Nanobody edits at a basic surface of a ribonuclease P protein

A surface that mixes lysines and arginines with exposed nonpolar side chains poses two chemical problems at once: a binder must accommodate positive charge, and it must shield the oily patches from water. The target here, the ribonuclease P protein component from Candidatus Coproplasma, presented such a surface to a nanobody (VHH). Every structure and outcome described below was computed, and none was measured.

The target sequence, possibly one domain of the protein, was: MRYTRLKKNTDFQKLFKRGKRVFSPHITLLYAPSRTQIMGIALSKKHGKAVRRNRIKRVIRAAYDNTVVNLGCCYSVVVMPKADVEITYGMMERELLSCFKRMNAASQKSPD

The starting nanobody was: EVQLVESGGGLVQAGGSLRLSCVASGIDVDDDLLAWYRQPPGNERDWVATIYHDIIAYADSVKGRFTVSRDNAKNTLYLQMNSLEPEDTATYYCWDFGNPIWGQGTLVTVSS

Here is the predicted structure of the unmutated complex.
Amino acid sequence: MRYTRLKKNTDFQKLFKRGKRVFSPHITLLYAPSRTQIMGIALSKKHGKAVRRNRIKRVIRAAYDNTVVNLGCCYSVVVMPKADVEITYGMMERELLSCFKRMNAASQKSPD
Amino acid sequence: EVQLVESGGGLVQAGGSLRLSCVASGIDVDDDLLAWYRQPPGNERDWVATIYHDIIAYADSVKGRFTVSRDNAKNTLYLQMNSLEPEDTATYYCWDFGNPIWGQGTLVTVSS
Repeated sequence: MRYTRLKKNTDFQKLFKRGKRVFSPHITLLYAPSRTQIMGIALSKKHGKAVRRNRIKRVIRAAYDNTVVNLGCCYSVVVMPKADVEITYGMMERELLSCFKRMNAASQKSPD
Repeated sequence: EVQLVESGGGLVQAGGSLRLSCVASGIDVDDDLLAWYRQPPGNERDWVATIYHDIIAYADSVKGRFTVSRDNAKNTLYLQMNSLEPEDTATYYCWDFGNPIWGQGTLVTVSS
């Protein structure tokens, strides 16, 4: 995989203390700079039963693995999908690429 | 529908303790990515602590003094605040990263 799963306390601290958000129609990404590509998925019972949640996770992981090469910098990311919508691979691929374009543009601006 | 209702704030002397409560509906406090934030008077919201499954992370300014816990039966998130300082004076909010809507919060005032 081209990323690792979010597990370390230090990565959580960076995300929640200084993380930024980028929005798309069906997902929100919380992200912060990192030494490596790291991704976690925030799901709960509001997203459905266990089988549905596992399907959503598999779809997002596959789309993330296929698109993460398009990030210009390494980030730690939490993917937060909306409830009550059907999450498909094509949707996730398109929305992740759109989010990454905006994240790349924001990181190329003068650092302050 | 997600609702988070904070309570337990009040006036307390420096060195004192308070326990804040966040009663949740529409989410599951043992399964969701949840946090405590605070907004000091005239300032932006600051991250305090996050709980995600078995992982709990704290801002450096509160580490060792504040403890996050939950009661799954009551679907309630807690913030135990000990050794309070005047700099802890703020409106405290609980937060669901999957539903980015702020509630009214609960005011904590620490007098010297």

Residues were numbered sequentially along each chain, without an antibody numbering scheme. Each step edited the nanobody that was then the running best and was compared with it.

The first step changed aspartate 31 to serine in CDR1, where the aspartate rested against the target's Ser44. Predicted binding was essentially unchanged, and the starting design remained the running best. Serine kept the same contact, which suggested that it did not require a charge.

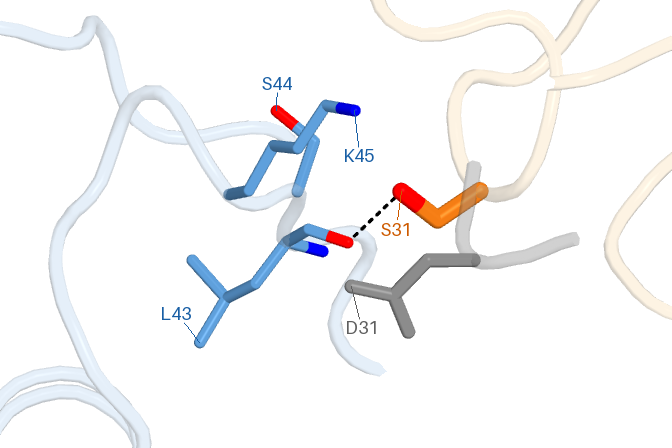
Aspartate 31 (gray) to serine (orange), with target residues Leu43, Ser44 and Lys45 in blue. Dashes in these pictures mark polar contacts in a single prediction; the description keeps to bonds found in a majority of the models.

The second step changed proline 100 to arginine in CDR3. The proline had no persistent contact with the target. The edit was predicted to improve binding and was carried forward. Arginine lay against the target's Phe23 and hydrogen-bonded to its Thr28 and the backbone of its Ser24, Pro25 and Ile27, which probably outweighed the nearby positive charge of target Lys82. Elsewhere, binder Leu33 reached target Met80, binder Asp60 gained a salt bridge to target Lys17, and binder Asp96 lost one to target Lys46.

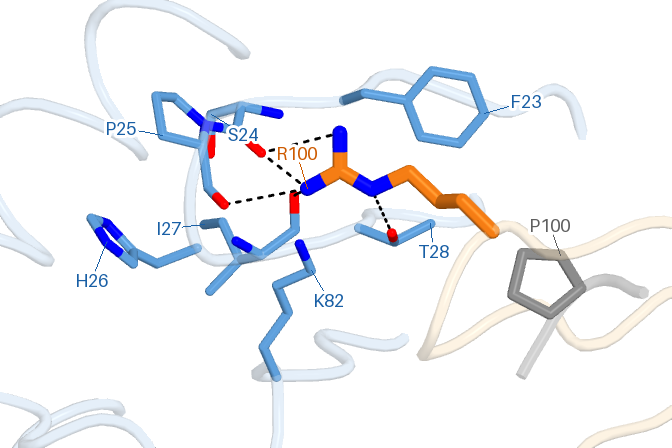
Proline 100 to arginine, beside target residues Phe23 through Thr28 and Lys82.

Next came alanine 57 to threonine in CDR2, where the alanine touched the target's Phe16. This variant was expected to be a weaker binder and was set aside. It could not be placed reliably on the target, so crowding by the larger side chain was only a conjecture.

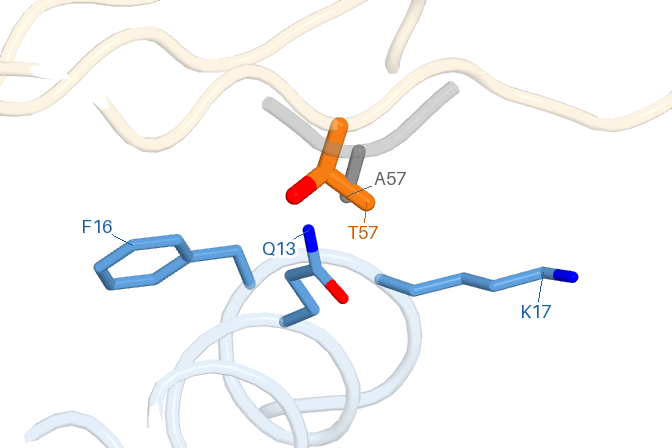
Alanine 57 to threonine, near target Gln13, Phe16 and Lys17.

The fourth step changed aspartate 32 to glutamate in CDR1, lengthening a residue that hydrogen-bonded to the target's Ser44. The result was a predicted gain and a new running best. Glutamate bonded to the same serine, so the contacts did not explain the difference.

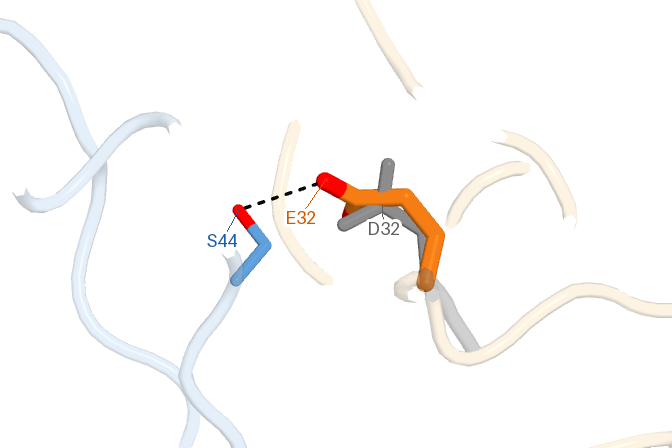
Aspartate 32 to glutamate, beside target Ser44.

The fifth step changed leucine 33 to isoleucine, where the leucine sat against the target's Phe16 and Met80. It was predicted to improve binding and was retained. Isoleucine kept those partners and added target Ala42, which binder Tyr52 ceased to touch. Branching closer to the backbone may have suited this nonpolar patch.

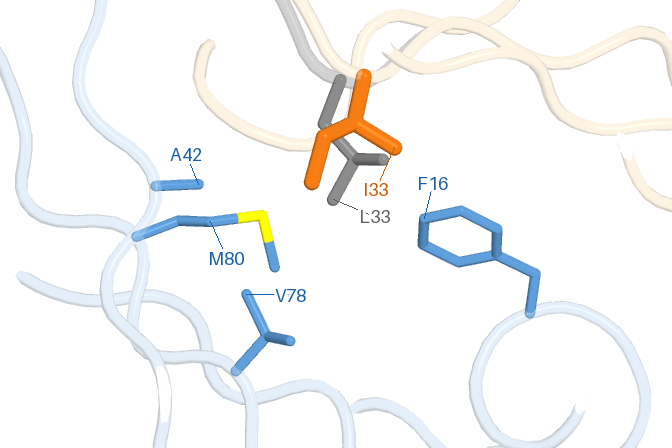
Leucine 33 to isoleucine, among target Phe16, Ala42, Val78 and Met80.

The sixth step, histidine 53 to arginine, altered a CDR2 residue with no lasting target contact. A predicted loss followed, and histidine stayed. Arginine found no steady partner either, and binder Ala57 lost touch with target Phe16. The cause was unclear, though a shift of the loop was possible.

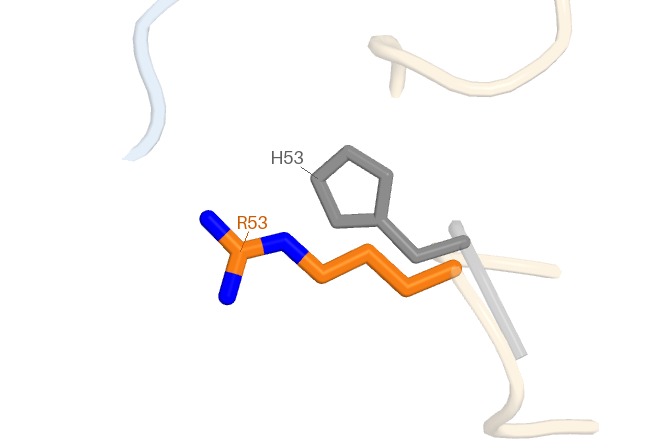
Histidine 53 to arginine, with no target residue near enough to be drawn.

The seventh step combined tyrosine 52 to valine with tyrosine 58 to histidine. In the binder's CDR2, Tyr52 leaned on target Phe12 and Phe16, while Tyr58 only grazed target Lys17. The pair was predicted to impair binding severely and was dropped. No dependable complex emerged. Lost aromatic packing was a plausible cause, but the effects of the two edits could not be separated.

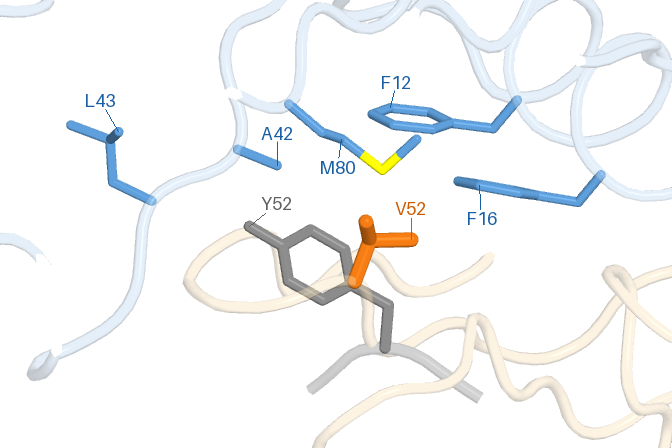
Tyrosine 52 to valine, near target Phe12, Phe16, Ala42, Leu43 and Met80.

The eighth step changed arginine 100 to histidine. In the running best, the arginine covered target Phe23 and hydrogen-bonded to target Thr28 and the backbone of target Ser24 and Ile27. The predicted loss was large, so arginine was kept. The variant's position on the target was uncertain, but histidine was probably too short to span the same groups.

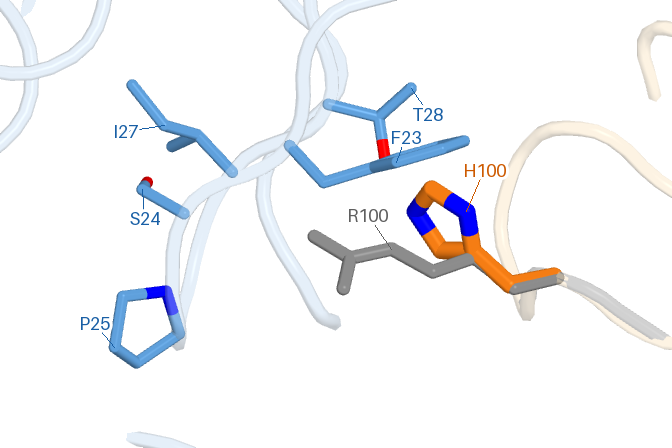
Arginine 100 to histidine, overlaid on the earlier design's pose beside target Phe23, Ser24, Ile27 and Thr28.

In the ninth step, tyrosine 52 to tryptophan enlarged the ring that met the target's Phe12 and Phe16. The variant was expected to be a much weaker binder and was discarded. Tryptophan kept those contacts and added target Leu6 and Ala42, but binder Asp30 lost its salt bridge to target Lys45, and binder Ile55 left target Gln13. The bulkier ring may have made room for itself by displacing other parts of the interface.

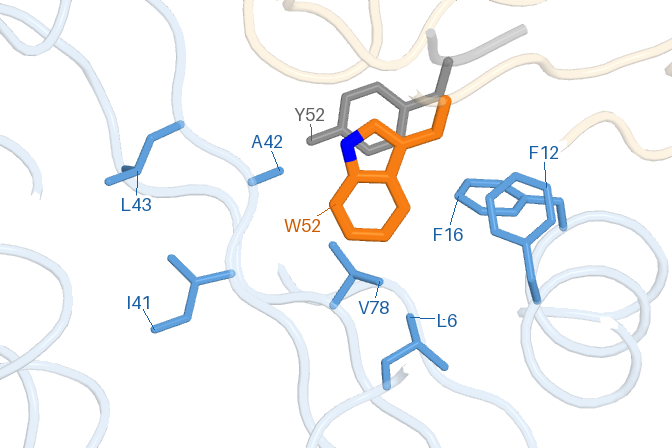
Tyrosine 52 to tryptophan, among target residues including Leu6, Phe12, Phe16 and Ala42.

The tenth step changed arginine 100 to isoleucine, at the residue that lay on target Phe23 and hydrogen-bonded along the adjoining stretch. This was predicted to impair binding greatly and was not kept. Isoleucine still touched Phe23 but made none of the hydrogen bonds, suggesting that nonpolar contact alone was insufficient. Binder Ile55 also left target Gln13, and binder Lys63 approached the similarly charged target Lys17.

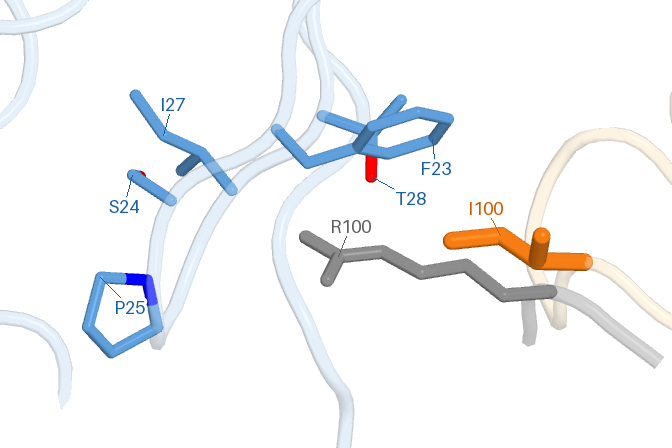
Arginine 100 to isoleucine, beside target Phe23, Ser24, Pro25, Ile27 and Thr28.

The eleventh step changed phenylalanine 97 to tryptophan in CDR3, where the ring rested on the target's Arg21, Leu30 and Met80. The outcome was a predicted loss, leaving the running best as it was. Tryptophan touched the same residues, so the contacts offered no explanation.

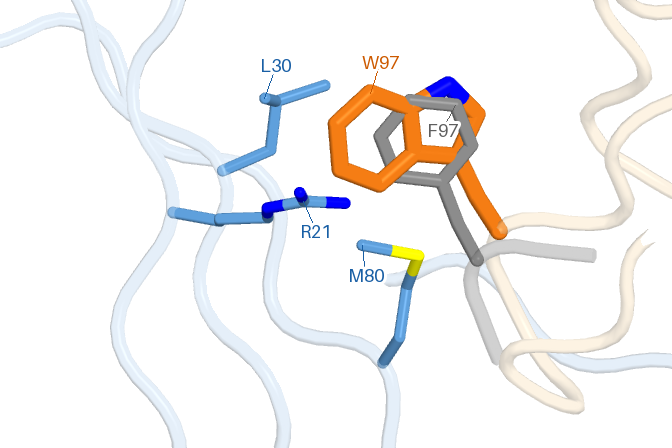
Phenylalanine 97 to tryptophan, with target Arg21, Leu30 and Met80.

The twelfth step paired phenylalanine 97 to threonine with arginine 100 to isoleucine. The phenylalanine had met target Arg21, Leu30 and Met80, and the arginine target Phe23, Ser24, Ile27 and Thr28. Expected to be a far weaker binder, the variant was rejected. It gave no reliable bound arrangement. Because the isoleucine alone had already brought a large predicted loss, the threonine's share could not be judged.

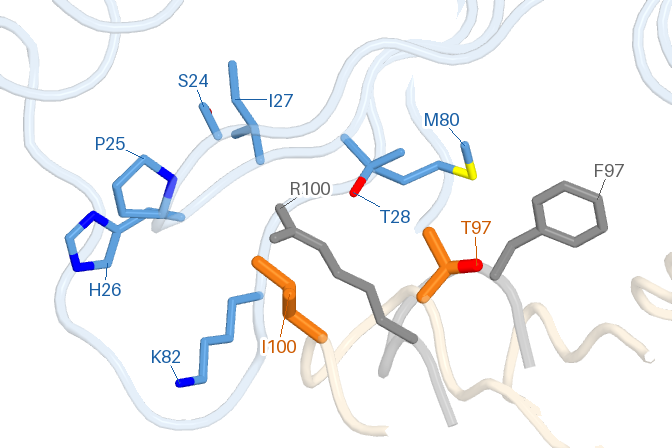
Arginine 100 to isoleucine and phenylalanine 97 to threonine, near target Ser24 through Thr28, Met80 and Lys82.

The thirteenth step paired aspartate 54 to serine in CDR2 with glycine 98 to arginine in CDR3. The aspartate had only brushed target Asn9, and the glycine target Thr28 and Met80. The predicted gain was large, and both edits entered the running best. Serine made no steady contact. Arginine hydrogen-bonded through its own backbone to target Thr28, bonded to the backbone of target Ala42 and Pro81, and lay against target His47, Met80, Pro81 and Lys82. These contacts made arginine the likelier contributor, although this step did not isolate it.

The surrounding contacts also changed. Binder Asp31 replaced binder Asp28 in a salt bridge to target Lys45, and binder Tyr52 regained target Ala42. Binder Glu32 lost its bond to target Ser44, while binder Arg100 again lay near target Lys82.

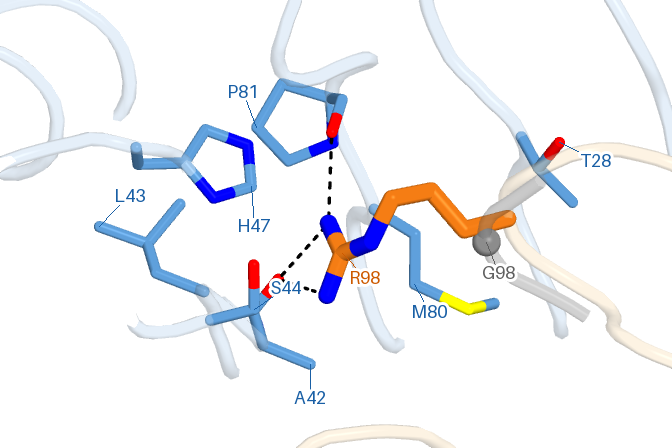
Glycine 98 to arginine, among target residues including Thr28, Ala42, His47, Met80 and Pro81.

The fourteenth step changed tyrosine 52 to glutamate, where the ring now met target Phe12, Phe16 and Ala42. It was predicted to impair binding sharply, and tyrosine stayed. Glutamate retained only Phe16. Together with the valine and tryptophan variants, this suggested that the nonpolar patch favored an aromatic ring of moderate size.

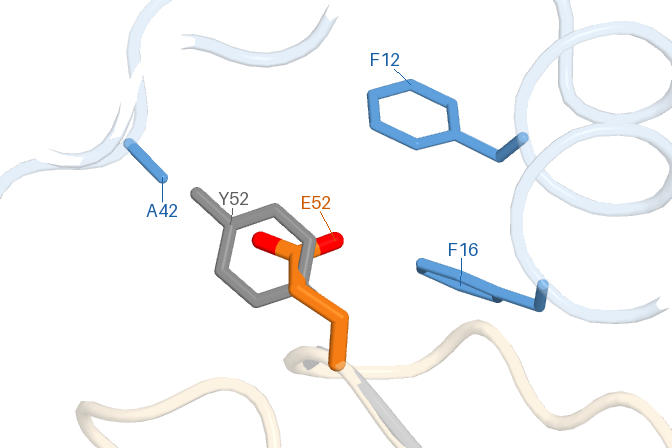
Tyrosine 52 to glutamate, beside target Phe12, Phe16 and Ala42.

The fifteenth step, arginine 98 to asparagine, shortened the residue bonded to target Thr28, Ala42 and Pro81. A large predicted loss ruled it out. Asparagine only skimmed the surface that arginine had occupied, probably for lack of reach. Binder Asp30 and Asp31 lost their salt bridges to target Lys45, and binder Phe97 its backbone bond to target Thr28. Renewed contacts of binder Glu32 with target Ser44 and binder Ile33 with target Ala42 evidently did not compensate.

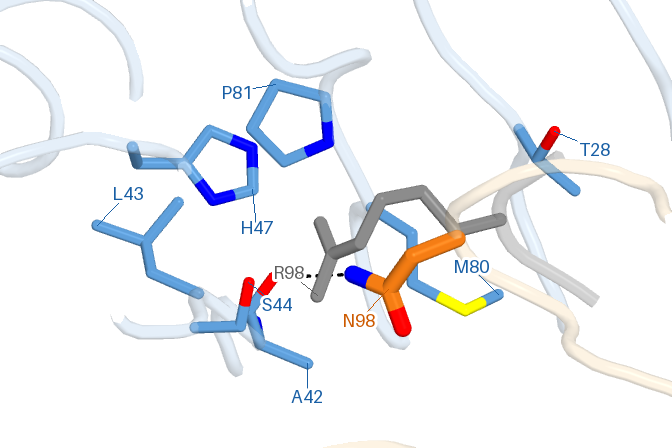
Arginine 98 to asparagine, near target Thr28, Ala42, His47, Met80 and Pro81.

The sixteenth step changed aspartate 31 to leucine. By then the aspartate touched target Ser44 and Lys45, forming a salt bridge with the lysine and a hydrogen bond to its backbone. Predicted binding stayed about level, and the running best stood. Leucine preserved the packing without the polar bonds, so the charge seemed dispensable, as it had with serine. Elsewhere, binder Tyr37 gained a hydrogen bond to target Arg21, while binder Ile55, Ala57 and Trp95 lost target Asn9, Gln13 and Phe23, respectively.

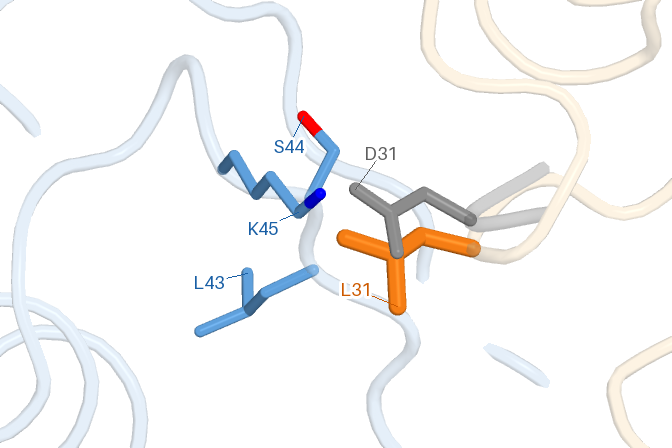
Aspartate 31 to leucine, beside target Leu43, Ser44 and Lys45.

The seventeenth step, isoleucine 33 to valine, trimmed a side chain resting on target Phe16 and Met80. It made little predicted difference, and isoleucine was retained. Valine held both contacts, consistent with branching near the backbone mattering more than the extra carbon.

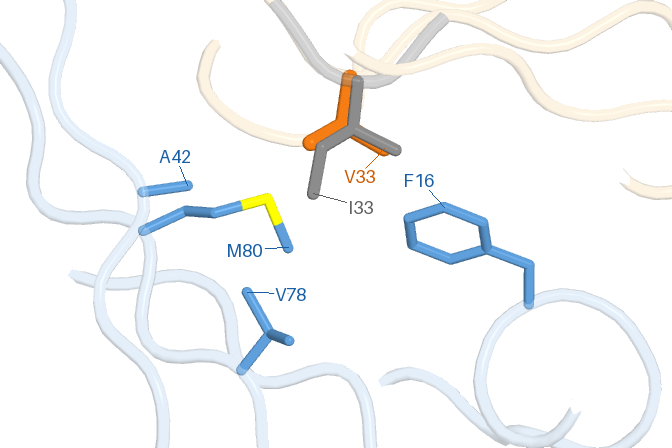
Isoleucine 33 to valine, among target Phe16, Ala42, Val78 and Met80.

The eighteenth step changed arginine 98 to tyrosine, at the residue that bonded to target Thr28, Ala42 and Pro81 and touched target His47, Met80 and Lys82. The variant was expected to be a much weaker binder and was not adopted. Tyrosine bonded to the backbone of target Ala42 and Leu43 and lay against them and target Ser44 and His47, but no longer engaged target Thr28 or Met80 through Lys82. Binder Asp31 lost its salt bridge, binder Trp95 its contact with target Phe23, and binder Phe97 its backbone bond. Like asparagine, tyrosine apparently could not tie together the segments that arginine joined.

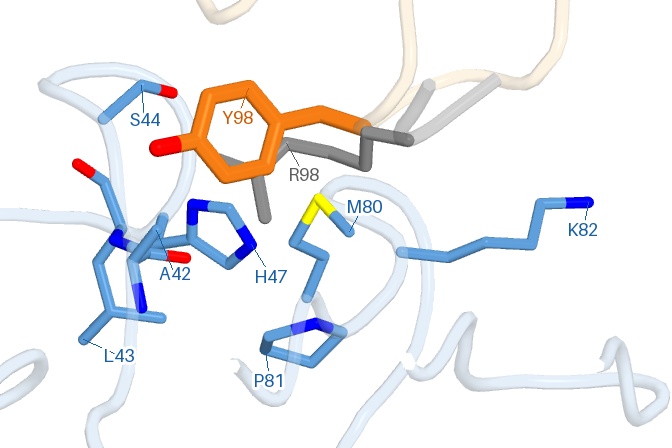
Arginine 98 to tyrosine, near target Ala42 through Ser44, His47 and Met80 through Lys82.

The overall best design came from the thirteenth step and was expected to be a far stronger binder than the start. It carried aspartate 32 to glutamate, leucine 33 to isoleucine, aspartate 54 to serine, glycine 98 to arginine and proline 100 to arginine.

Its sequence was: EVQLVESGGGLVQAGGSLRLSCVASGIDVDDEILAWYRQPPGNERDWVATIYHSIIAYADSVKGRFTVSRDNAKNTLYLQMNSLEPEDTATYYCWDFRNRIWGQGTLVTVSS

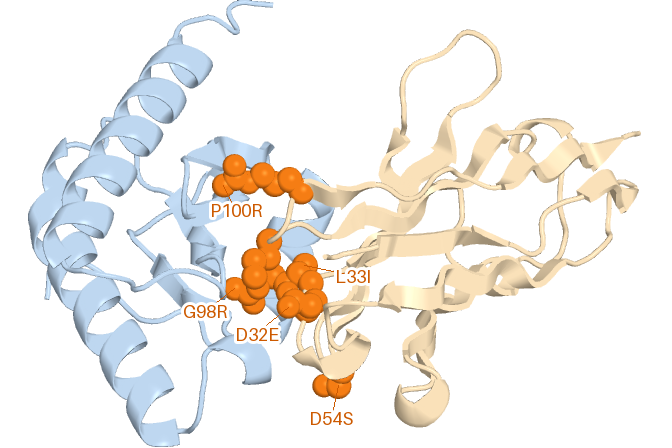
The whole final complex, with the target pale blue, the binder pale orange and side chains that differ from the start as orange spheres.

Despite the site's positive charge, the predictions favored arginine at binder positions 98 and 100, probably because its long side chain could lie along the surface while donating hydrogen bonds to target backbone. Every replacement tried for either arginine brought a large predicted loss. Over the nonpolar surface formed by target Phe12, Phe16, Leu30 and Met80, they favored tyrosine at binder position 52, phenylalanine at 97, isoleucine or valine at 33 and a small alanine at 57. Binder position 32 did better with glutamate than aspartate for unclear reasons, whereas 31 tolerated both serine and leucine. The predictions argued against tryptophan at binder positions 52 and 97, an acid at 52, threonine at 57, and arginine at 53, where it found no partner.